The surface that this binder covers on its target, a DUF600 family protein from Pseudoalteromonas, consists mainly of one face of a helix, with neighboring strands and loops. Acidic side chains lie among hydrophobic ones along that face. Every structure and binding outcome described here came from computational prediction rather than measurement.

Target sequence: MREENRQVPQQLGQYLYQQIKEPWSEARLVLDYHDDNMPRCSAFYYDTSTPKQAHVIPVSDEISVLFLSLFENATANQEENWQKAIFSVQRSGQFSLNFETTENED

Starting sequence of the 92-residue minibinder: SEEEEKLEKFLAALQSLAQTFLAAMKDADTLEERKKGIAILKKHFAEIKKHFTEEEIEDVEDFFEEIVNMDKSERFQAFIKLYRKLVRRRKQ

The predicted pose of the binder on its target:
């Protein structure tokens, strides 16, 4: 259980990396967790030729559940009502995971 | 702490339910296939039910009855809503 959770960011990054068939700079996996909406995952990347143009990456149900579980485990002991999560990976292999709330943190 | 351990076990049980749901319902198209997948889910849930409150158990069992008439996309969406509902109830 714990061992599997330590590898989740690497698994998500590998999935995104494997889906992209051209030179790219950044890929993102986004969880929309807003109370008003159905929870939904989406993914995209930016290629090196048109760095402002996002390209859709298909998100399987398995990846959606994996990201949801990562989000829930990371936020389980926190009081904030996080509404969004952004997992980002650079071509270098660097990962980041950021959370947002509708109230915005000061 | 004991409360943190209970939460961890609940989240692990919920994750195992999610994995079972995906596996059992992935190829379930006909009514008979959906019923077979739901039976697998009920059997698995019986093993992990001890980590859930009575209210949570009721919600999960209601979900099992609801998805028999749903297509794959509808079932997945319903499961994700259930997942969020259960986790949020624990956070209060």
């Amino acid at each position: 259980m714990r061992e599997e959770n330590r590898q989740v960011p690497q698994q998500l990054g590998q999935y995104l990396y494997q889906q992209i068939k051209e030179p790219w700079s950044e890929a993102r996996l986004v969880l929309d967790y807003h109370d008003d909406n159905m929870p939904r995952c989406s993914a995209f990347y930016y290629d090196t030729s048109t760095p402002k143009q996002a390209h859709v990456i298909p998100v399987s149900d398995e990846i959606s559940v994996l990201f949801l579980s990562l989000f829930e485990n990371a936020t389980a002991n926190q009081e904030e009502n996080w509404q969004k999560a952004i997992f980002s990976v650079q071509r270098s292999g660097q990962f980041s995971l950021n959370f947002e709330t509708t109230e915005n943190e000061d | 702490s004991e409360e943190e351990e209970k939460l961890e076990k609940f989240l692990a049980a919920l994750q195992s339910l999610a994995q079972t749901f995906l596996a059992a319902m992935k190829d379930a198209d006909t009514l008979e296939e959906r019923k077979k997948g739901i039976a697998i889910l009920k059997k698995h849930f019986a093993e992990i039910k001890k980590h859930f409150t009575e209210e949570e158990i009721e919600d999960v069992e209601d979900f099992f009855e609801e998805i028999v008439n749903m297509d794959k996309s509808e079932r997945f969406q319903a499961f994700i809503k259930l997942y969020r509902k259960l986790v949020r109830r624990r956070k209060q």

At the start, the binder's helix 4 ran along the target helix from Asp61 to Thr75 and reached the region from Tyr33 to Pro39, while its helix 1 supplied further contacts. Each new design was made from the best design so far and compared with it.

The first swap, V87L in helix 4, was predicted to impair binding severely. The binder's Val87 had rested against the target's Glu72, and with leucine no reliable complex emerged. The longer side chain may not have fitted there.

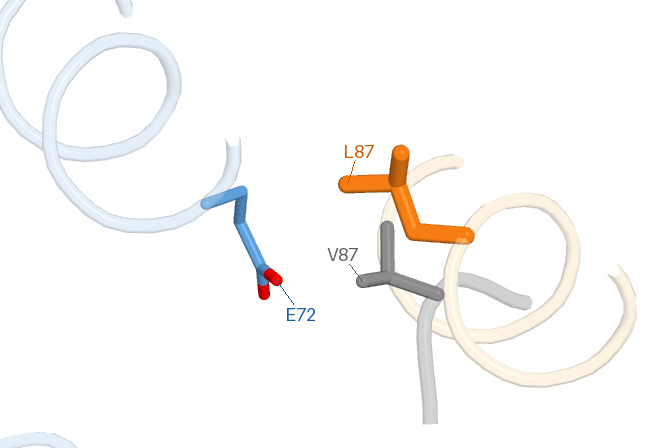
V87L beside the target's Glu72, with the old side chain in gray, the new one in orange and the target in blue. Only one of the repeated predictions is pictured each time, with dashes for its possible hydrogen bonds; the text counts only contacts that most of the models share.

Q15M, in helix 1, left predicted affinity about the same. Gln15 had only grazed the target's Asn5 and Ser69, whereas methionine lay against Val65 and Ser69. The added hydrophobic contact brought no evident benefit, and the swap was dropped.

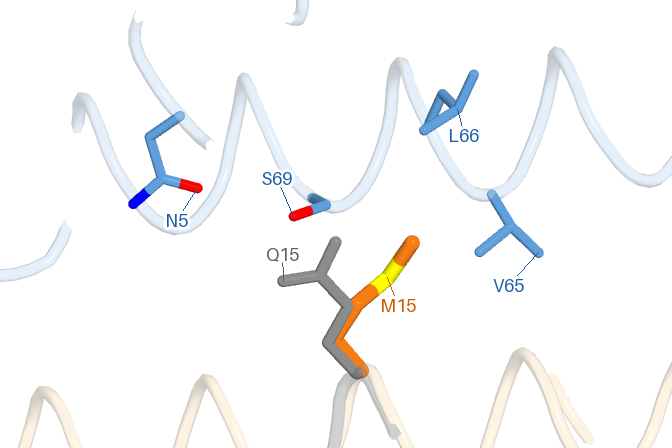
Q15M with the target's Asn5, Val65, Leu66 and Ser69.

K35Q was expected to make little difference to affinity and was not kept. Neither lysine nor glutamine at this helix 2 position held a lasting contact with the target.

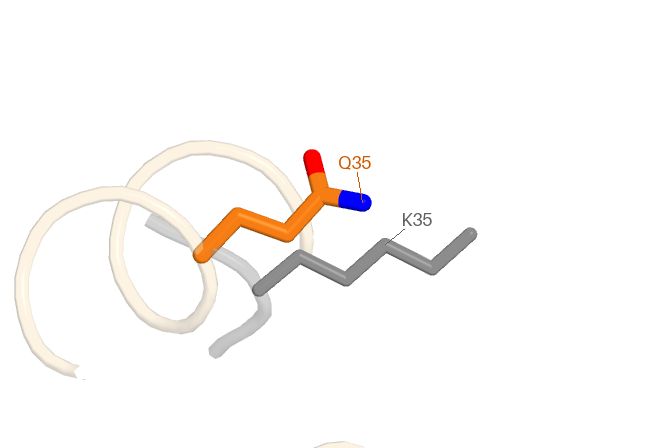
K35Q, with no target residue near enough to draw.

L7Q, in helix 1, was predicted to improve binding and became the best design so far. Leu7 had leaned on the target's Ala76, which glutamine merely brushed. Elsewhere, the binder's Gln15 gained a hydrogen bond to the target's Asn73, and its Arg88 reached the target's Asn81 and the backbone of Trp82, although its Lys91 lost contacts, including a salt bridge to Glu72. The benefit may therefore have been indirect.

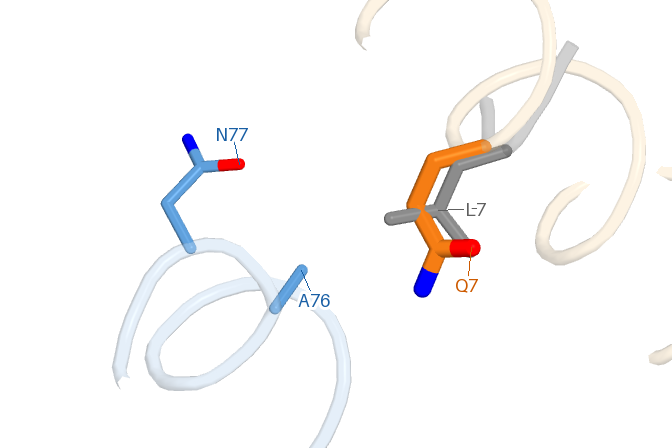
L7Q near the target's Ala76 and Asn77.

R84L+R88L was expected to reduce affinity sharply. In helix 4, Arg84 had hydrogen-bonded to the target backbone at His34 and Asn37, and Arg88 to that at Tyr33 and Trp82 while pairing with Asp35. Leucine side chains can make none of these bonds, which may explain why no dependable binding arrangement was found. The two swaps' effects could not be separated here.

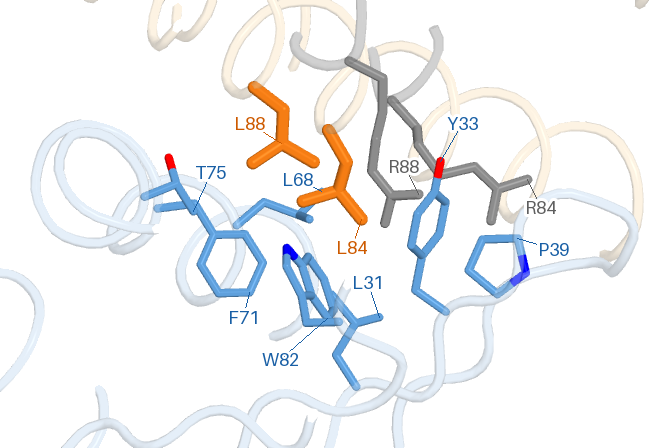
R84L+R88L among target residues including Tyr33, Pro39, Leu68 and Trp82.

A large loss of affinity was also predicted for Y83F+K91I, both in helix 4. Tyr83 had sat against the target's Leu68 and Glu72, and Lys91 had hydrogen-bonded to the backbone of its Thr75. Without the tyrosine hydroxyl and the lysine charge, the binder could not be placed with confidence, but either swap could have been responsible.

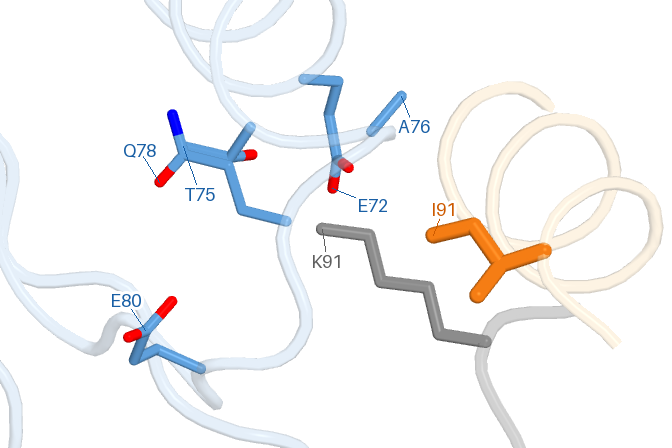
K91I with the target's Glu72, Thr75, Ala76, Gln78 and Glu80.

Q19E, in helix 1, was predicted to impair binding greatly. Gln19 had scarcely reached the target's Val65, and glutamate found no stable partner. The contacts did not explain so large an effect.

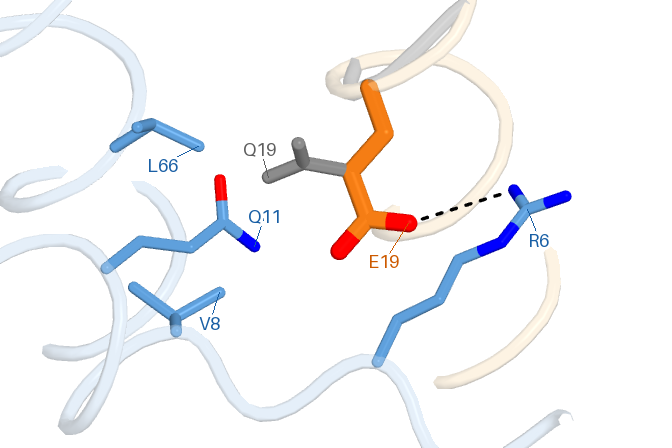
Q19E, with the old binder laid onto the new pose, and the target's Arg6, Val8, Gln11 and Leu66.

With R84K, expected affinity fell steeply. Arg84 had lain against the target's Tyr33 and Pro39 while bonding to the nearby backbone, and lysine gave no trustworthy complex. Positive charge alone was apparently insufficient. Arginine's flat guanidinium group can pack and donate hydrogen bonds in ways that lysine's small amino group cannot.

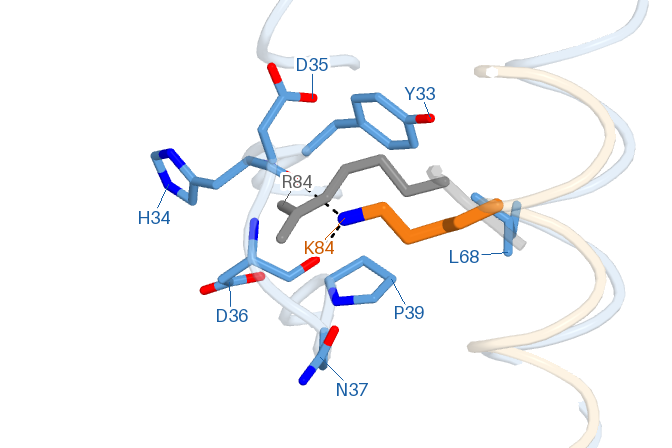
R84K with target residues including Tyr33, His34, Asp35, Asn37 and Pro39.

K81V had essentially no effect on predicted binding and was set aside. Lys81, in helix 4, had touched the target's Met38 and Pro39, while valine retained only Met38. Neither length nor charge seemed critical here.

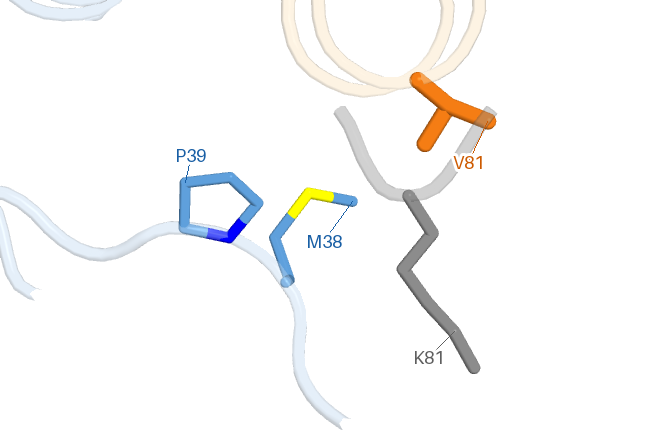
K81V beside the target's Met38 and Pro39.

Q15M+F52Y was expected to reduce affinity. Met15 again met the target's Val65 and Ser69, but now at the cost of the hydrogen bond to Asn73 that had appeared with L7Q. Binder position 52, in a loop, made no persistent target contact with either side chain. The lost bond was a plausible cause, though an effect of F52Y could not be excluded.

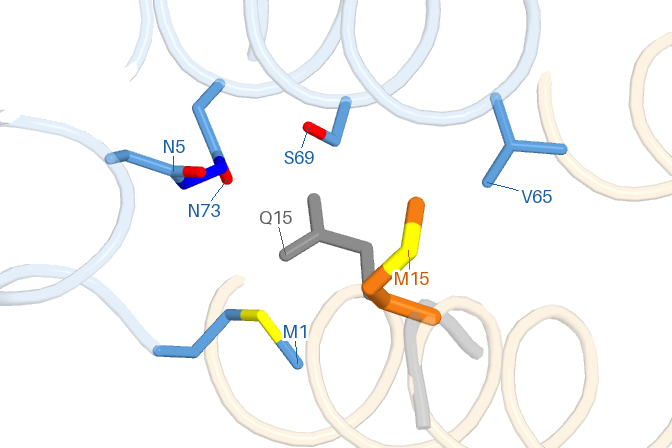
Q15M with target residues including Val65, Ser69 and Asn73.

R88L alone was predicted to impair binding heavily. Leucine gave up arginine's salt bridge to the target's Asp35, its backbone hydrogen bonds to Tyr33 and Trp82, and its packing against Tyr33 and Asn81. A shorter, nonpolar side chain apparently could not engage this site.

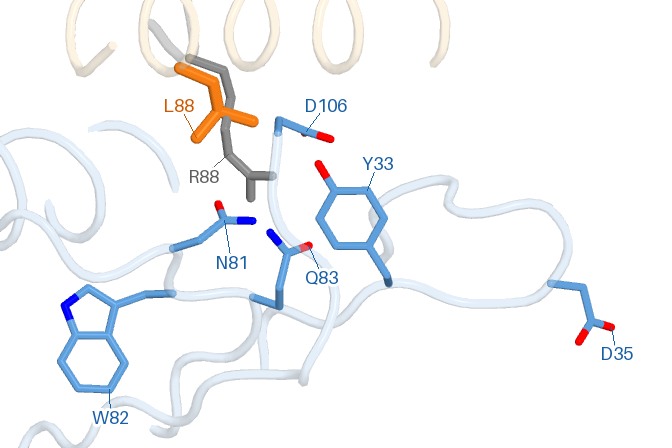
R88L with target residues including Tyr33, Asp35, Asn81 and Trp82.

Q19E+I80M was expected to enhance affinity, and both swaps joined L7Q in the best design so far. Glu19 still had no regular partner. In helix 4, Ile80 had contacted the target's Pro39, and methionine extended to Leu68 as well. Because Q19E alone had fared badly in the same background, the gain pointed to I80M, whose flexible, unbranched side chain probably fitted this hydrophobic patch better.

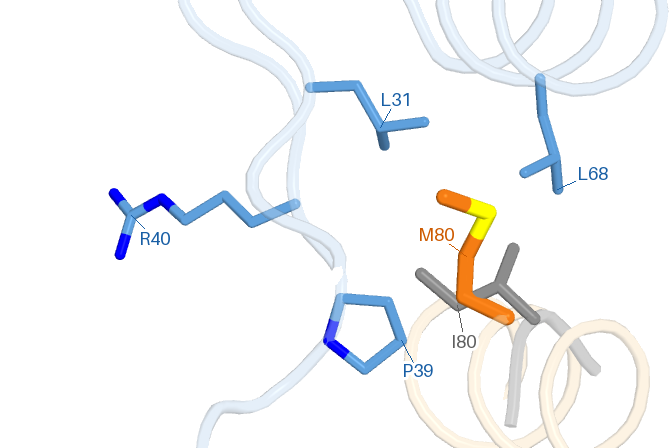
I80M with the target's Leu31, Pro39, Arg40 and Leu68.

Predicted binding held roughly steady with K91R. Arginine preserved the hydrogen bond to the target's Thr75 backbone and added others to the backbone of Gln78 and Glu80. Bonds to a loop may barely repay the cost of displacing water and restricting motion, and the swap was not carried forward.

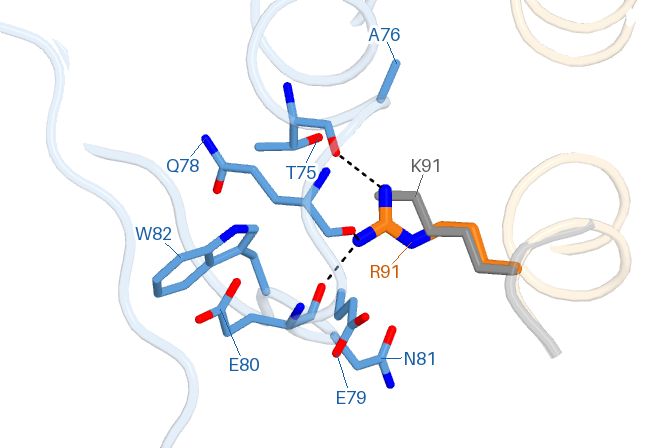
K91R with target residues including Thr75, Gln78 and Glu80.

R84Q+R88N was predicted to weaken binding drastically. Both new amides hydrogen-bonded to the target's Tyr33, but the arginines' bonds to His34, Asn37, Asn81 and Trp82 vanished, along with the Asp35 salt bridge. For the pair, polarity seemed a poor substitute for reach and charge.

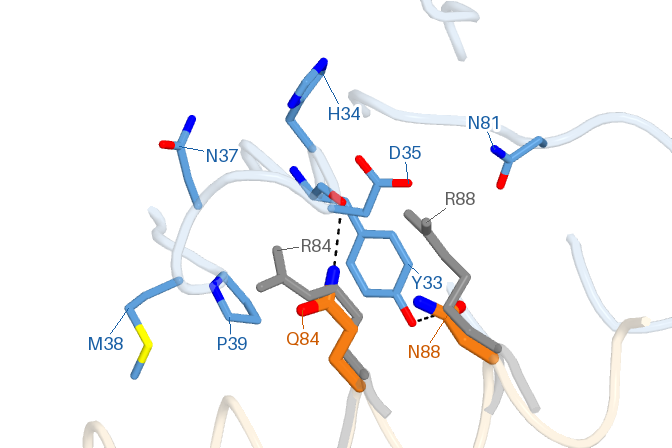
R84Q+R88N with target residues including Tyr33, His34, Asp35, Asn37 and Asn81.

R88H was expected to reduce affinity greatly. Histidine touched and hydrogen-bonded to the target's Tyr33 but lost Asp35, Asn81 and Trp82. Shorter and mostly uncharged at neutral pH, it probably could not span the site as arginine had.

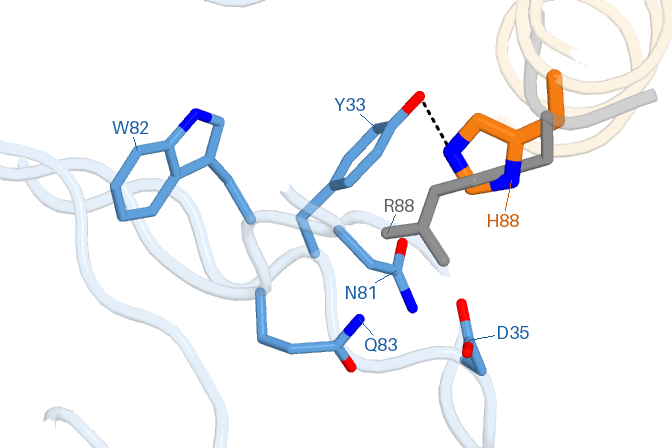
R88H with the target's Tyr33, Asp35, Asn81, Trp82 and Gln83.

S73H, in helix 4, was predicted to improve binding and was added to the best design so far. Ser73 had made no lasting target contact, whereas the longer histidine hydrogen-bonded to the target's Asp61. The binder also shifted, bringing its Gln7 to the target's Asn77 and its Leu11 onto Asn73 and Ala76, while some other packing was lost. Both the new bond and the repositioning may have contributed.

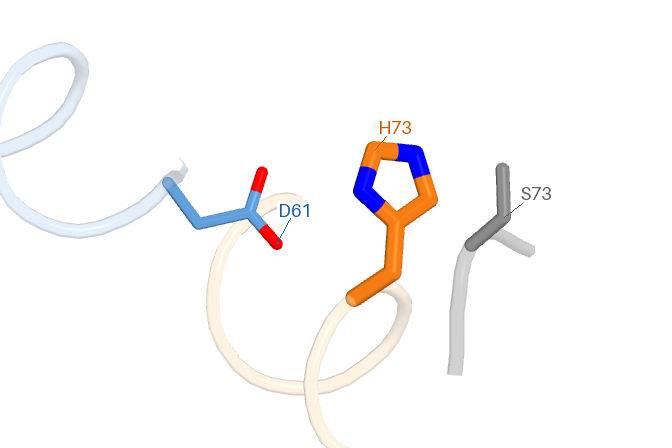
S73H beside the target's Asp61.

For R84M, the prediction was reduced affinity. In the shifted complex, Arg84 lay against the target's Tyr33, Asn37 and Glu72 and hydrogen-bonded to Asn37. Methionine kept Tyr33 and Glu72 but lost Asn37, suggesting that a long nonpolar chain did only part of arginine's job.

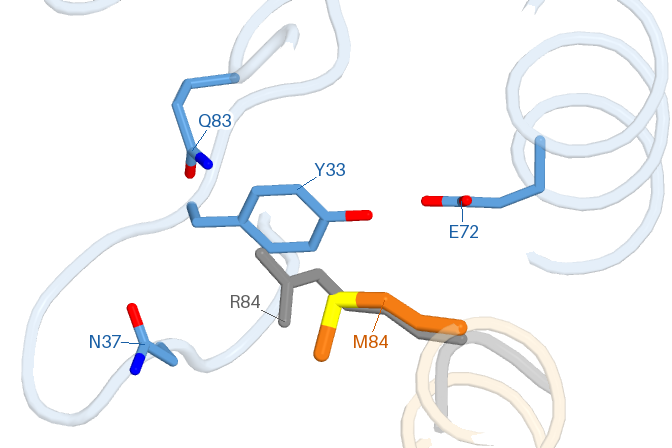
R84M with the target's Tyr33, Asn37, Glu72 and Gln83.

E19K+K26R was predicted to impair binding. Glu19 had skimmed the target's Glu4, and lysine there found no steady partner. In a binder loop, Arg26 formed a salt bridge with the target's Glu62, which Lys26 had simply touched. The binder shifted again, however, losing the contacts its Gln7 and Leu11 had recently gained while recovering some older ones. That exchange may have outweighed the salt bridge, though neither swap was tested alone.

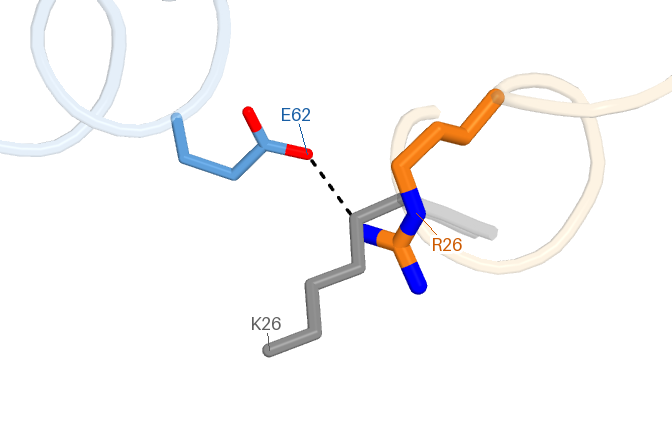
K26R beside the target's Glu62.

The best design overall was L7Q+Q19E+S73H+I80M. It was predicted to bind far better than the starting design, with a confidently modelled interface.

Final sequence: SEEEEKQEKFLAALQSLAETFLAAMKDADTLEERKKGIAILKKHFAEIKKHFTEEEIEDVEDFFEEIVNMDKHERFQAFMKLYRKLVRRRKQ

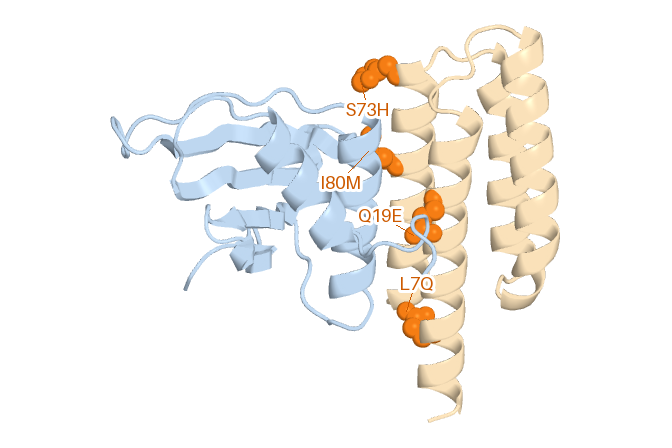
The whole final complex, with the target in pale blue, the binder in pale orange and the side chains that differ from the start as orange spheres.

The predictions favored an interface carried by helix 4, with a hydrophobic middle and polar groups on either side. The binder's Phe76, Phe79, Met80 and Tyr83, joined by Leu22 from helix 1, covered the target's Val65 and Leu68, with the flexible Met80 also reaching Pro39. On one side, the binder's His73 and Lys72 met the acidic Asp61 and Glu62. On the other, arginine was preferred at binder positions 84 and 88 over every replacement tried. In the final model, Arg84 bonded to the target's Asn37, and Arg88 to its Glu72, Asn81 and Trp82 backbone. Polar glutamine was favored over leucine at binder position 7, near the target's Asn77.

The predictions argued against replacing either arginine, enlarging the binder's Val87 to leucine, removing the polar groups of Tyr83 and Lys91 together, or introducing Glu19 without Met80. They tolerated the single swaps tried at binder positions 15, 35, 81 and 91, but extra contacts alone did not guarantee higher predicted affinity.